# Reading an antibody interface with a tail assembly chaperone

The surface covered by this antibody Fv spanned the N-terminal strand of an Anaerofustis tail assembly chaperone, a helical face mixing hydrophobic and charged side chains, and neighboring loops. All structures and binding effects described here were predicted, and none was measured.

Target sequence: MLEINGKTYELKYTVGRIRMIEDTLGISLMATMVNANGMLSTSQLCNFIAFGLKENGKDYVDFNEGIKIADELLEKKGYANITTTVIEAIQRDCPFFFQAD

Starting antibody: VH: EVQLQESGPSLVKPSQTLSLTCSVTGDSLSRFLWSWIRKFPGNKLEYMGYIFYNGSTNYHPSLKSRISITRDTSKNQYYLQLNSVTTEDTATYYCASRIVPVWGAGTTVTVSS VL: DIVLTQSPATLSVTPGDSVSLSCRASQSVDNWLHWYQQKSHESPRLLIKYASESLSGIPSRFSGSGSGTDFTLSINSVETEDFGMYFCQQSDDFPYTFGGGTKLEIK

The two are predicted to dock like this:
Amino acid sequence: MLEINGKTYELKYTVGRIRMIEDTLGISLMATMVNANGMLSTSQLCNFIAFGLKENGKDYVDFNEGIKIADELLEKKGYANITTTVIEAIQRDCPFFFQAD
Amino acid sequence: EVQLQESGPSLVKPSQTLSLTCSVTGDSLSRFLWSWIRKFPGNKLEYMGYIFYNGSTNYHPSLKSRISITRDTSKNQYYLQLNSVTTEDTATYYCASRIVPVWGAGTTVTVSS
Amino acid sequence: DIVLTQSPATLSVTPGDSVSLSCRASQSVDNWLHWYQQKSHESPRLLIKYASESLSGIPSRFSGSGSGTDFTLSINSVETEDFGMYFCQQSDDFPYTFGGGTKLEIK
């Protein structure tokens, strides 16, 4: 559960939410997020956040609201902190991306 | 499961450079961020800094003039260098994965003449 | 830097007592505050993350509460294995900082 400005959210990545991210950005998550040696663009990271943010219970936030929350998280908590938080959530929810051994 | 193991000298003389290695298994340095944290005598903890998977670093302001964190992704190792040490740098040094860490075993370094 | 002030510095209790440990931040950290236990000769062990989130493998007698600047770690019915040091850590803003610790010891 993540709090920003008095409101609480969780990051939750189903296979369906991952497909939405990949389709929207035109990317492969494996090639970009898990295996890439480069920096994620701000746009990529904000989209990962926006599609993964869920209010308590079963409701994903609206995409435009998700982008606004993503901007605030980056500004207040920092790029490295938020990137790490997103990758951890994807690793928890989609472990098949990390079964390399 | 991520495992982190510190290695390096247990004794360093004042004014010298402390150099430590963290060997990582079960995860890749090409992901997340990788930290050094130290615990002083008296149980005070300090988050010294990190290296992010893109190679960028961030250091505690009090250490910026003398700390360096580097890595070798081909060996899956990252390193701490702390220059110009004094007896006040005597501590147990931990490598750690992430900001809310998975901790290494720790290695005690004494700075003494 | 965000200063975390833990109180009390030492807490002497009998097994079976219920206790609360305090962590106060010099500015709001939302719920980006975490609790660790460290026993002698061991690495720190994460007990609670994001102020109140339970972790698999951590006894249910450990719980956390709070948001903003004031946080509490509660241990319901302390067991002999619980004696040691307890630290809070914030991950709101770099440099990430730890509290000075609370020593939980047998009375």
């Amino acid at each position: 559960m993540l709090e920003i400005n008095g409101k609480t959210y969780e990051l939750k990545y189903t296979v369906g939410r991952i497909r939405m991210i990949e389709d929207t950005l035109g990317i492969s998550l494996m090639a970009t997020m898990v295996n890439a040696n480069g920096m994620l663009s701000t746009s990529q990271l904000c989209n990962f956040i926006a599609f993964g943010l869920k209010e308590n219970g079963k409701d994903y936030v609206d995409f435009n609201e998700g982008i606004k929350i993503a901007d605030e998280l980056l500004e207040k908590k920092g790029y490295a902190n938020i990137t790490t938080t997103v990758i951890e959530a994807i690793q928890r929810d989609c472990p098949f991306f990390f079964q390399a051994d | 499961e991520v495992q982190l193991q510190e290695s390096g000298p247990s004794l360093v003389k004042p004014s010298q450079t402390l150099s430590l290695t963290c060997s990582v298994t079960g995860d890749s340095l090409s992901r997340f961020l990788w930290s050094w944290i130290r615990k002083f005598p008296g149980n005070k903890l300090e988050y010294m800094g990190y290296i992010f998977y893109n190679g960028s670093t961030n250091y505690h302001p009090s250490l910026k003039s003398r700390i360096s964190i580097t890595r070798d992704t081909s060996k899956n190792q990252y390193y701490l260098q702390l220059n110009s040490v004094t007896t006040e740098d005597t501590a147990t040094y931990y490598c750690a994965s992430r900001i809310v860490p998975v901790w290494g075993a720790g290695t005690t370094v004494t700075v003494s003449s | 830097d965000i200063v975390l002030t833990q109180s009390p510095a030492t807490l002497s209790v009998t097994p079976g007592d219920s206790v609360s440990l305090s962590c106060r931040a010099s500015q709001s950290v939302d719920n980006w505050l975490h609790w660790y236990q460290q026993k002698s000769h061991e690495s720190p062990r994460l007990l609670i993350k994001y102020a109140s989130e339970s972790l698999s493998g951590i006894p249910s007698r450990f719980s956390g509460s709070g948001s903003g600047t004031d946080f509490t770690l509660s241990i319901n019915s302390v067991e002999t294995e619980d004696f040691g040091m307890y630290f809070c850590q914030q991950s709101d803003d770099f440099p990430y900082t730890f509290g000075g610790g609370t020593k939980l010891e047998i009375k």

HC and LC mark the antibody's heavy and light chains, each numbered sequentially; residues without a chain label belong to the target. At the start, LC N31 and LC W32 hydrogen-bonded to the strand backbone at E3, while LC D30 and LC D92 formed salt bridges with K77. On the helical face, HC F52 lay against Y79, A80 and T83, and HC R98 paired with E88. This antibody was the first lead.

## 1. HC positions 31, 32, 33 and 99

HC R31K+F32Y+L33V+I99T left predicted binding essentially unchanged. HC K31 exchanged the arginine's contact with F98 for one with I87 and a hydrogen bond to Q91. HC Y32 kept the aromatic contacts with T84, I87 and E88 and also bonded to Q91. HC V33 made a backbone hydrogen bond to T84, and HC T99 bonded to N81. Polar groups must shed water to pair, which may explain why these bonds brought no net gain. The lead was retained.

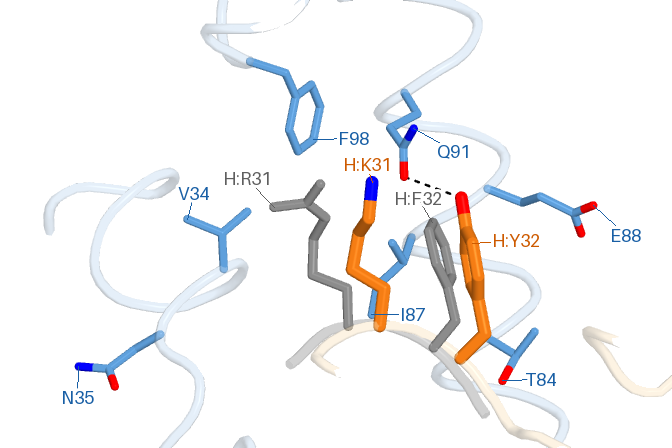
HC F32Y+R31K near I87, Q91 and F98, with old side chains gray, new ones orange and target residues blue. Throughout, dashed lines are the polar contacts of just the one model drawn; the text counts only contacts that most of the models share.

## 2. HC positions 30, 31 and 98, LC position 30

HC S30E+R31N+R98T with LC D30S was predicted to weaken binding. HC E30 reached Q91, but HC N31 lost F98. HC T98 still touched E88 without the arginine's salt bridge, and LC S30 gave up the bridge to K77. Nearby aromatic contacts also receded: HC F32 lost E88 and Q91, and LC W32 lost I82. The design probably surrendered too much without adequate replacement.

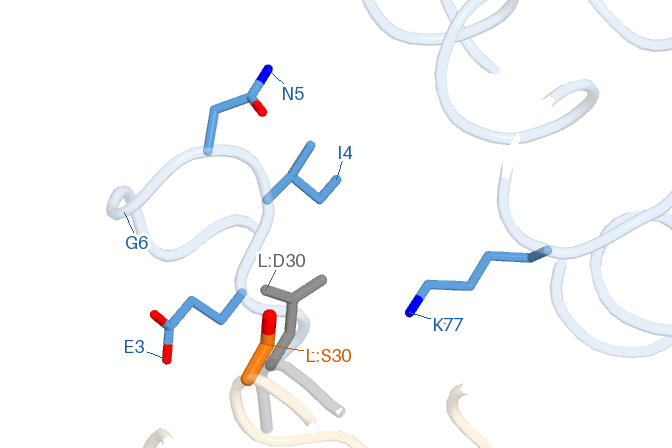
LC D30S beside E3 and K77.

## 3. HC positions 53 and 58, LC position 93

Predicted binding improved with HC Y53I+N58D and LC D93N. HC Y53 had only skimmed the loop around M39, whereas isoleucine settled against that methionine, as did the neighboring HC F52. A compact hydrocarbon side chain plausibly suited this flexible, nonpolar partner. HC D58 made no lasting contact and LC N93 merely grazed K76, although neither could be excluded as a contributor. All three mutations entered the current lead.

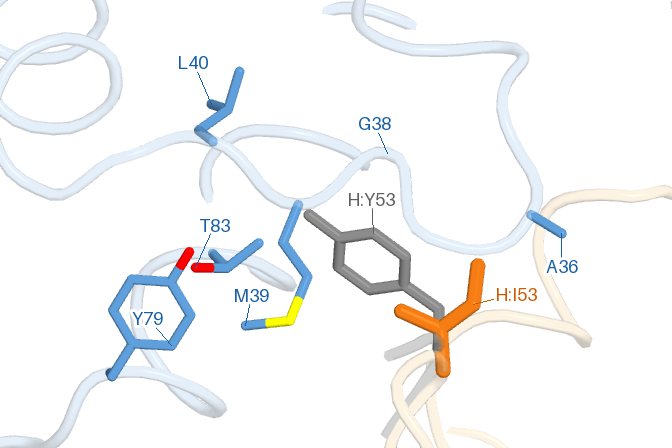
HC Y53I beside G38, M39 and L40.

## 4. HC positions 53 and 98, LC positions 30 and 32

The calculation strongly disfavored HC I53F+R98A with LC D30S+W32Y. No reliable binding arrangement emerged, so only the old contacts offered clues. The mutations removed the charges paired with E88 and K77 and altered the side chain against M39. They also shrank LC W32, whose broad ring had lain against L2, K77 and I82 while the residue bonded to the E3 backbone.

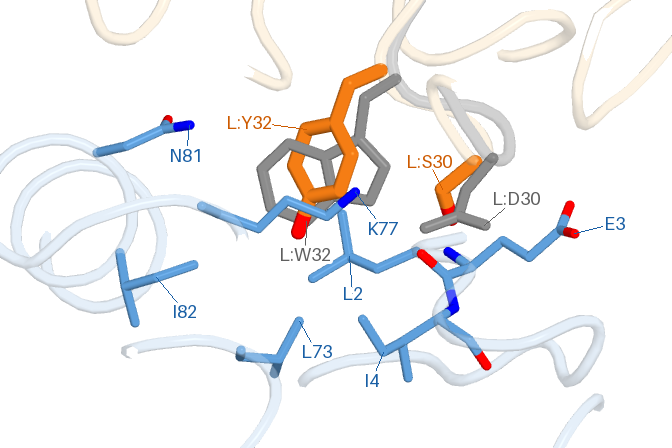
LC W32Y+D30S laid onto the earlier design's pose, near L2, E3, K77 and I82.

## 5. HC position 53, LC positions 31, 92 and 93

HC I53P with LC N31G+D92N+N93Y was predicted to bind much more weakly. LC N31 had hydrogen-bonded to the backbone of M1 and E3, but glycine scarcely reached the strand. LC N92 replaced the K77 salt bridge with a hydrogen bond, and LC Y93 stayed peripheral. HC P53 kept M39 and added N37, though HC F52 lost T83. The diminished light-chain interactions were a likely cause.

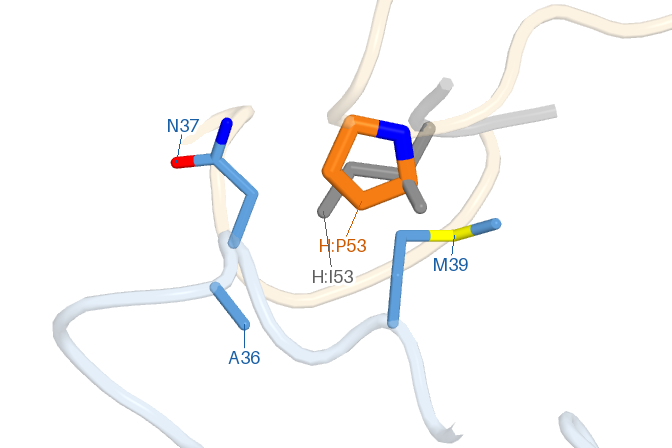
HC I53P near A36, N37 and M39.

## 6. HC positions 52 and 99, LC positions 30 and 93

For HC F52W+I99H with LC D30Y+N93D, the predicted effect was strongly negative. The complex could not be modelled with confidence. In the current lead, HC F52 fitted among M39, Y79, A80 and T83, HC I99 touched N81, and LC D30 paired with K77. New or larger rings may have crowded these sites, but no single mutation could be blamed.

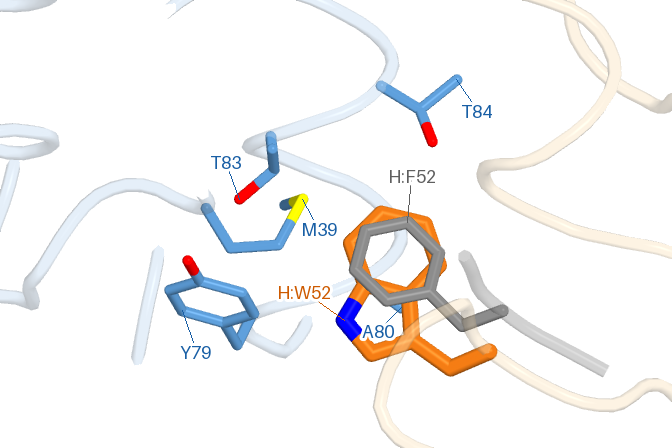
HC F52W with M39, Y79, A80 and T83.

## 7. HC position 29, LC positions 31 and 50

HC L29I with LC N31K+Y50D sharply reduced predicted binding and left the antibody's placement uncertain. HC L29 had touched Q91, while LC N31 and LC Y50 had engaged the target's N-terminus. Lysine lacks asparagine's short donor-and-acceptor amide, and aspartate offers no ring to cover M1 and L2, so recognition of the strand may have suffered.

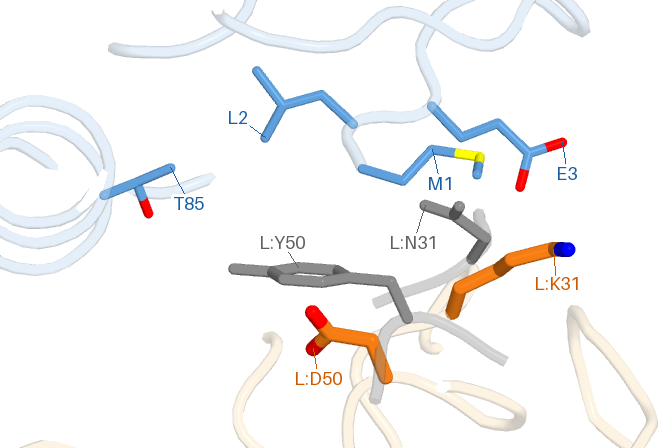
LC N31K+Y50D with M1, L2, E3 and T85.

## 8. HC positions 98 and 99, LC positions 30 and 96

HC R98M+I99L with LC D30S+Y96N was predicted to strengthen binding. The antibody shifted on the target. HC L99 lay against T84 and I87, where the isoleucine had instead touched N81. LC N96 now hydrogen-bonded to N81, which the tyrosine had only brushed. LC Y50 gained a bond to T85, LC D92 a salt bridge to K76, and HC L33 a contact with A80.

These gains apparently outweighed the salt bridges to E88 and K77 given up by HC M98 and LC S30. Leucine against a nonpolar patch and amide against amide were chemically sensible matches. This design became the current lead.

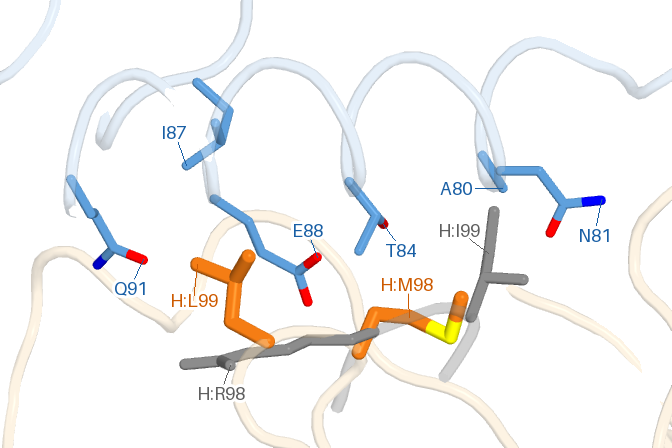
HC I99L+R98M near N81, T84, I87 and E88, with the old binder laid onto the new pose.

## 9. HC positions 29, 99 and 100

With HC L29M+L99F+V100I, predicted binding stayed about the same. HC M29 preserved the F98 contact, and HC I100 remained at the fringe of E88. HC F99 covered T84 and I87 as leucine had and extended to E88, suggesting room for a ring but little reward for it. The mutations were not kept.

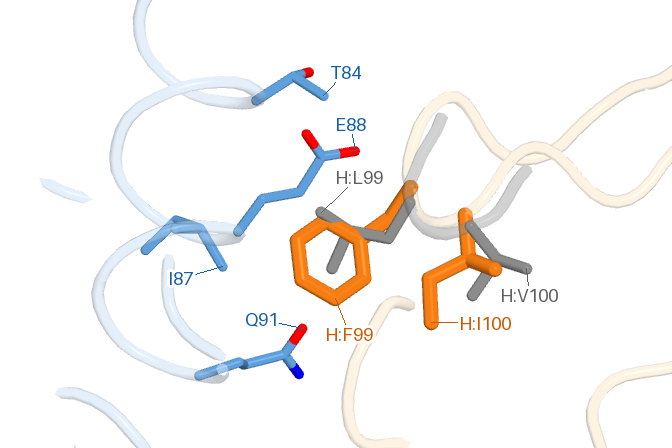
HC L99F+V100I near T84, I87 and E88.

## 10. HC position 53, LC positions 31 and 91

HC I53K with LC N31G+S91T was heavily disfavored by the calculation. HC K53 traded the nonpolar M39 contact for hydrogen bonds to the backbone of M33 and N35. LC G31 again lost the bonds to M1 and E3, LC T91 lost the backbone bond to N81, and HC L99 left I87. The recurrence of LC N31G from design 5 suggested that the asparagine mattered, without isolating it.

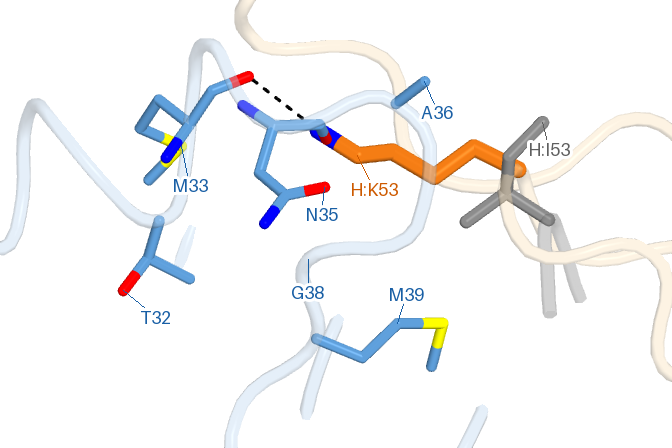
HC I53K near M33, N35, G38 and M39.

## 11. HC positions 32 and 99, LC position 91

The predicted effect of HC F32G+L99Y with LC S91Q was negative. HC Y99 retained T84 and I87, and LC Q91 bonded to T85 and the N81 backbone. HC F32, however, had covered T83 and I87, whereas glycine only grazed N37. Removing the side chain altogether may have left a gap or loosened the antibody loop.

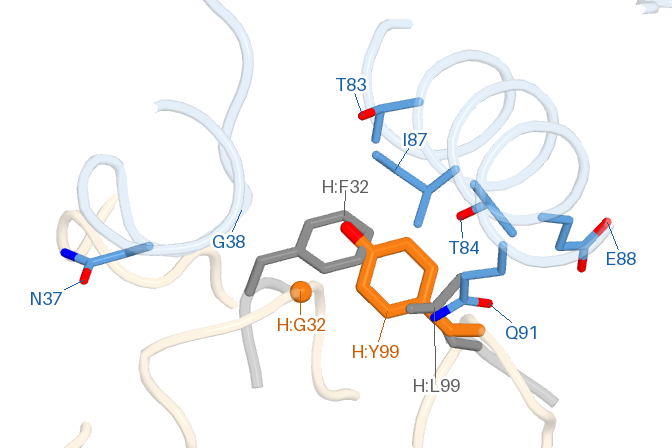
HC L99Y+F32G near N37, T83, T84 and I87.

## 12. HC positions 32 and 53, LC positions 93 and 96

Predicted binding was greatly reduced by HC F32G+I53Y with LC N93D+N96Y. In a shifted pose, HC G32 hardly met the helix and LC Y96 lost the hydrogen bond to N81. HC Y53 kept M39, but HC F52 exchanged it for T83. LC D93 remained marginal, while LC D92 lost its bridge to K76. The cost seemed spread across both chains.

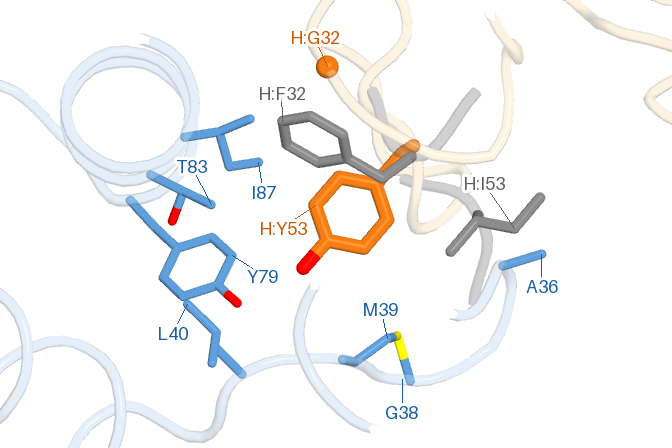
HC I53Y+F32G near M39, T83 and I87.

## 13. HC position 31, LC positions 32, 50 and 92

HC R31S with LC W32H+Y50Q+D92E was predicted to weaken binding severely, and no dependable pose was found. HC R31 had made little contact. By contrast, LC W32 and LC Y50 had both covered L2, and LC D92 had bridged K76 and K77. Less aromatic surface and a longer acidic side chain may have disrupted that arrangement.

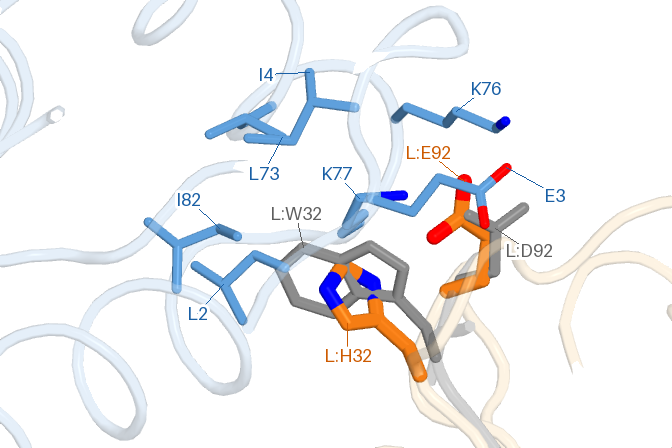
LC W32H+D92E laid onto the earlier design's pose, near L2, K76, K77 and I82.

## 14. HC positions 32 and 34, LC positions 29 and 30

HC F32T+W34I with LC V29I+S30D was predicted to bind more tightly. Instead of covering T83 and I87, HC T32 met N37 and M39 and hydrogen-bonded to the N37 backbone. Threonine's hydroxyl and methyl groups plausibly suited this partly polar loop. HC S28 also gained N37, HC L29 reached Q91, and HC F52 recovered T83.

The restored LC D30 bonded to the N5 backbone despite lying near the similarly charged E3. Neither HC I34 nor LC I29 consistently touched the target, so contacts could not explain any part they played. All four mutations passed into the current lead.

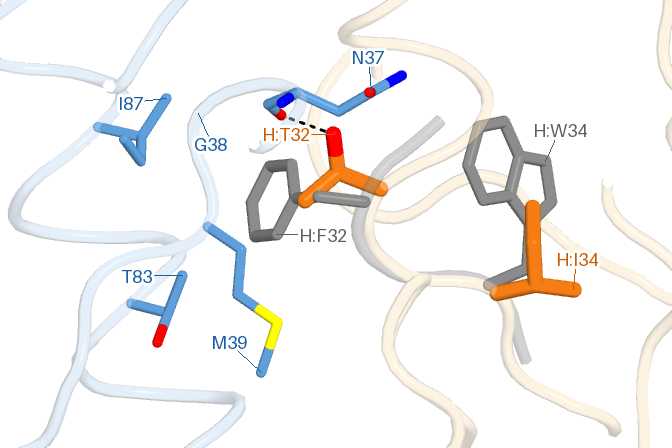
HC F32T+W34I with N37, M39, T83 and I87.

## 15. HC positions 33 and 56, LC positions 30 and 94

HC L33E+S56K with LC D30G+F94A had a large negative predicted effect. HC E33 lost the contact with A80, whose methyl group offers nothing to a charge, and LC G30 lost the N5 bond. HC S28 and HC L29 also disengaged from N37 and Q91, respectively. HC K56 found no partner, and a new backbone bond between LC A94 and K76 evidently did not compensate.

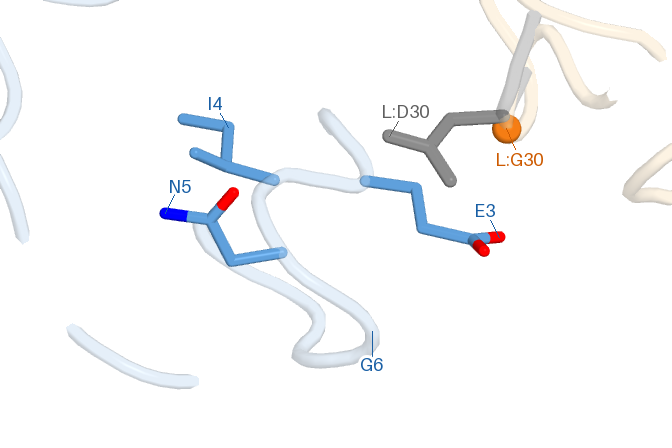
LC D30G beside E3 and N5.

## 16. HC positions 31, 32 and 33

The calculation strongly disfavored HC R31I+T32R+L33S. HC I31 could not maintain the arginine's salt bridge with D101, and HC S33 no longer reached A80. HC R32 preserved the bond to the N37 backbone but lost threonine's close fit against N37 and M39. With HC S28 also losing N37 and HC L29 losing Q91, the loop appeared to depend on several residues acting together.

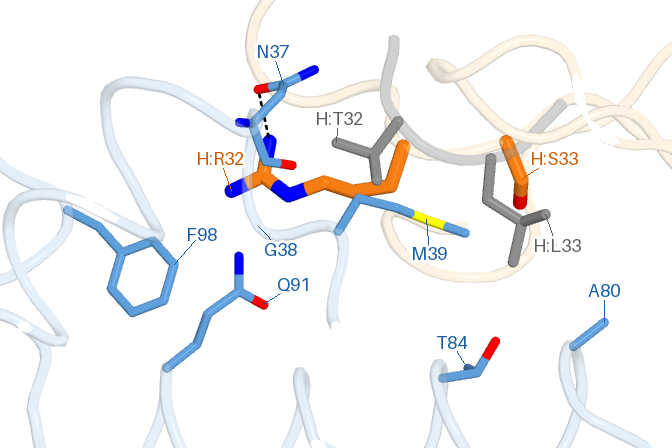
HC T32R+L33S near N37, M39 and A80.

## What the target favored

Design 14 was the best overall, with predicted binding far better than at the start. It carried HC F32T+W34I+Y53I+N58D+R98M+I99L and LC V29I+D93N+Y96N.

Final antibody: VH: EVQLQESGPSLVKPSQTLSLTCSVTGDSLSRTLISWIRKFPGNKLEYMGYIFINGSTDYHPSLKSRISITRDTSKNQYYLQLNSVTTEDTATYYCASMLVPVWGAGTTVTVSS VL: DIVLTQSPATLSVTPGDSVSLSCRASQSIDNWLHWYQQKSHESPRLLIKYASESLSGIPSRFSGSGSGTDFTLSINSVETEDFGMYFCQQSDNFPNTFGGGTKLEIK

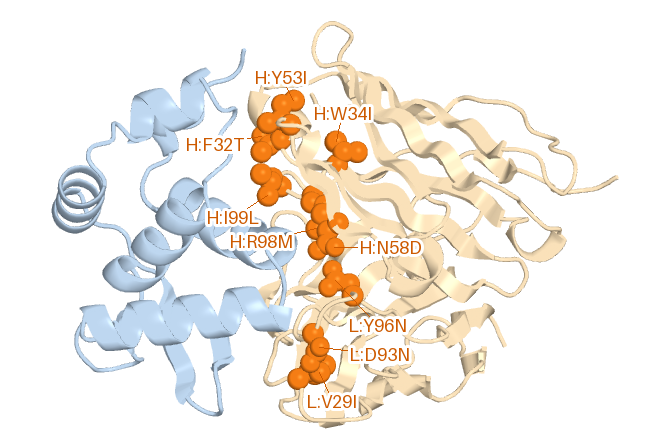
The final complex, with the target pale blue, the antibody pale orange and side chains that differ from the start as orange spheres.

Because mutations always came in groups, preferences at single positions remained inferences. Along the target's strand, the predictions favored an amide at LC 31 for backbone hydrogen bonds and aromatic rings at LC 32 and LC 50 around L2. They also favored aspartate at LC 30 near N5, aspartate at LC 92 facing K76 and K77, and small polar residues at LC 91 and LC 96 beside N81.

On the heavy chain, they favored threonine at HC 32 and isoleucine at HC 53 by the N37–M39 loop, phenylalanine at HC 52 between that loop and the helix, and arginine at HC 31 near D101. Leucine suited HC 33 at A80 and HC 99 at T84 and I87, where phenylalanine was also tolerated. The salt bridge from HC 98 was dispensable.

The calculations disfavored combinations that put glycine at LC 31 or HC 32, shrank the light-chain aromatics around L2, or made HC 33 polar.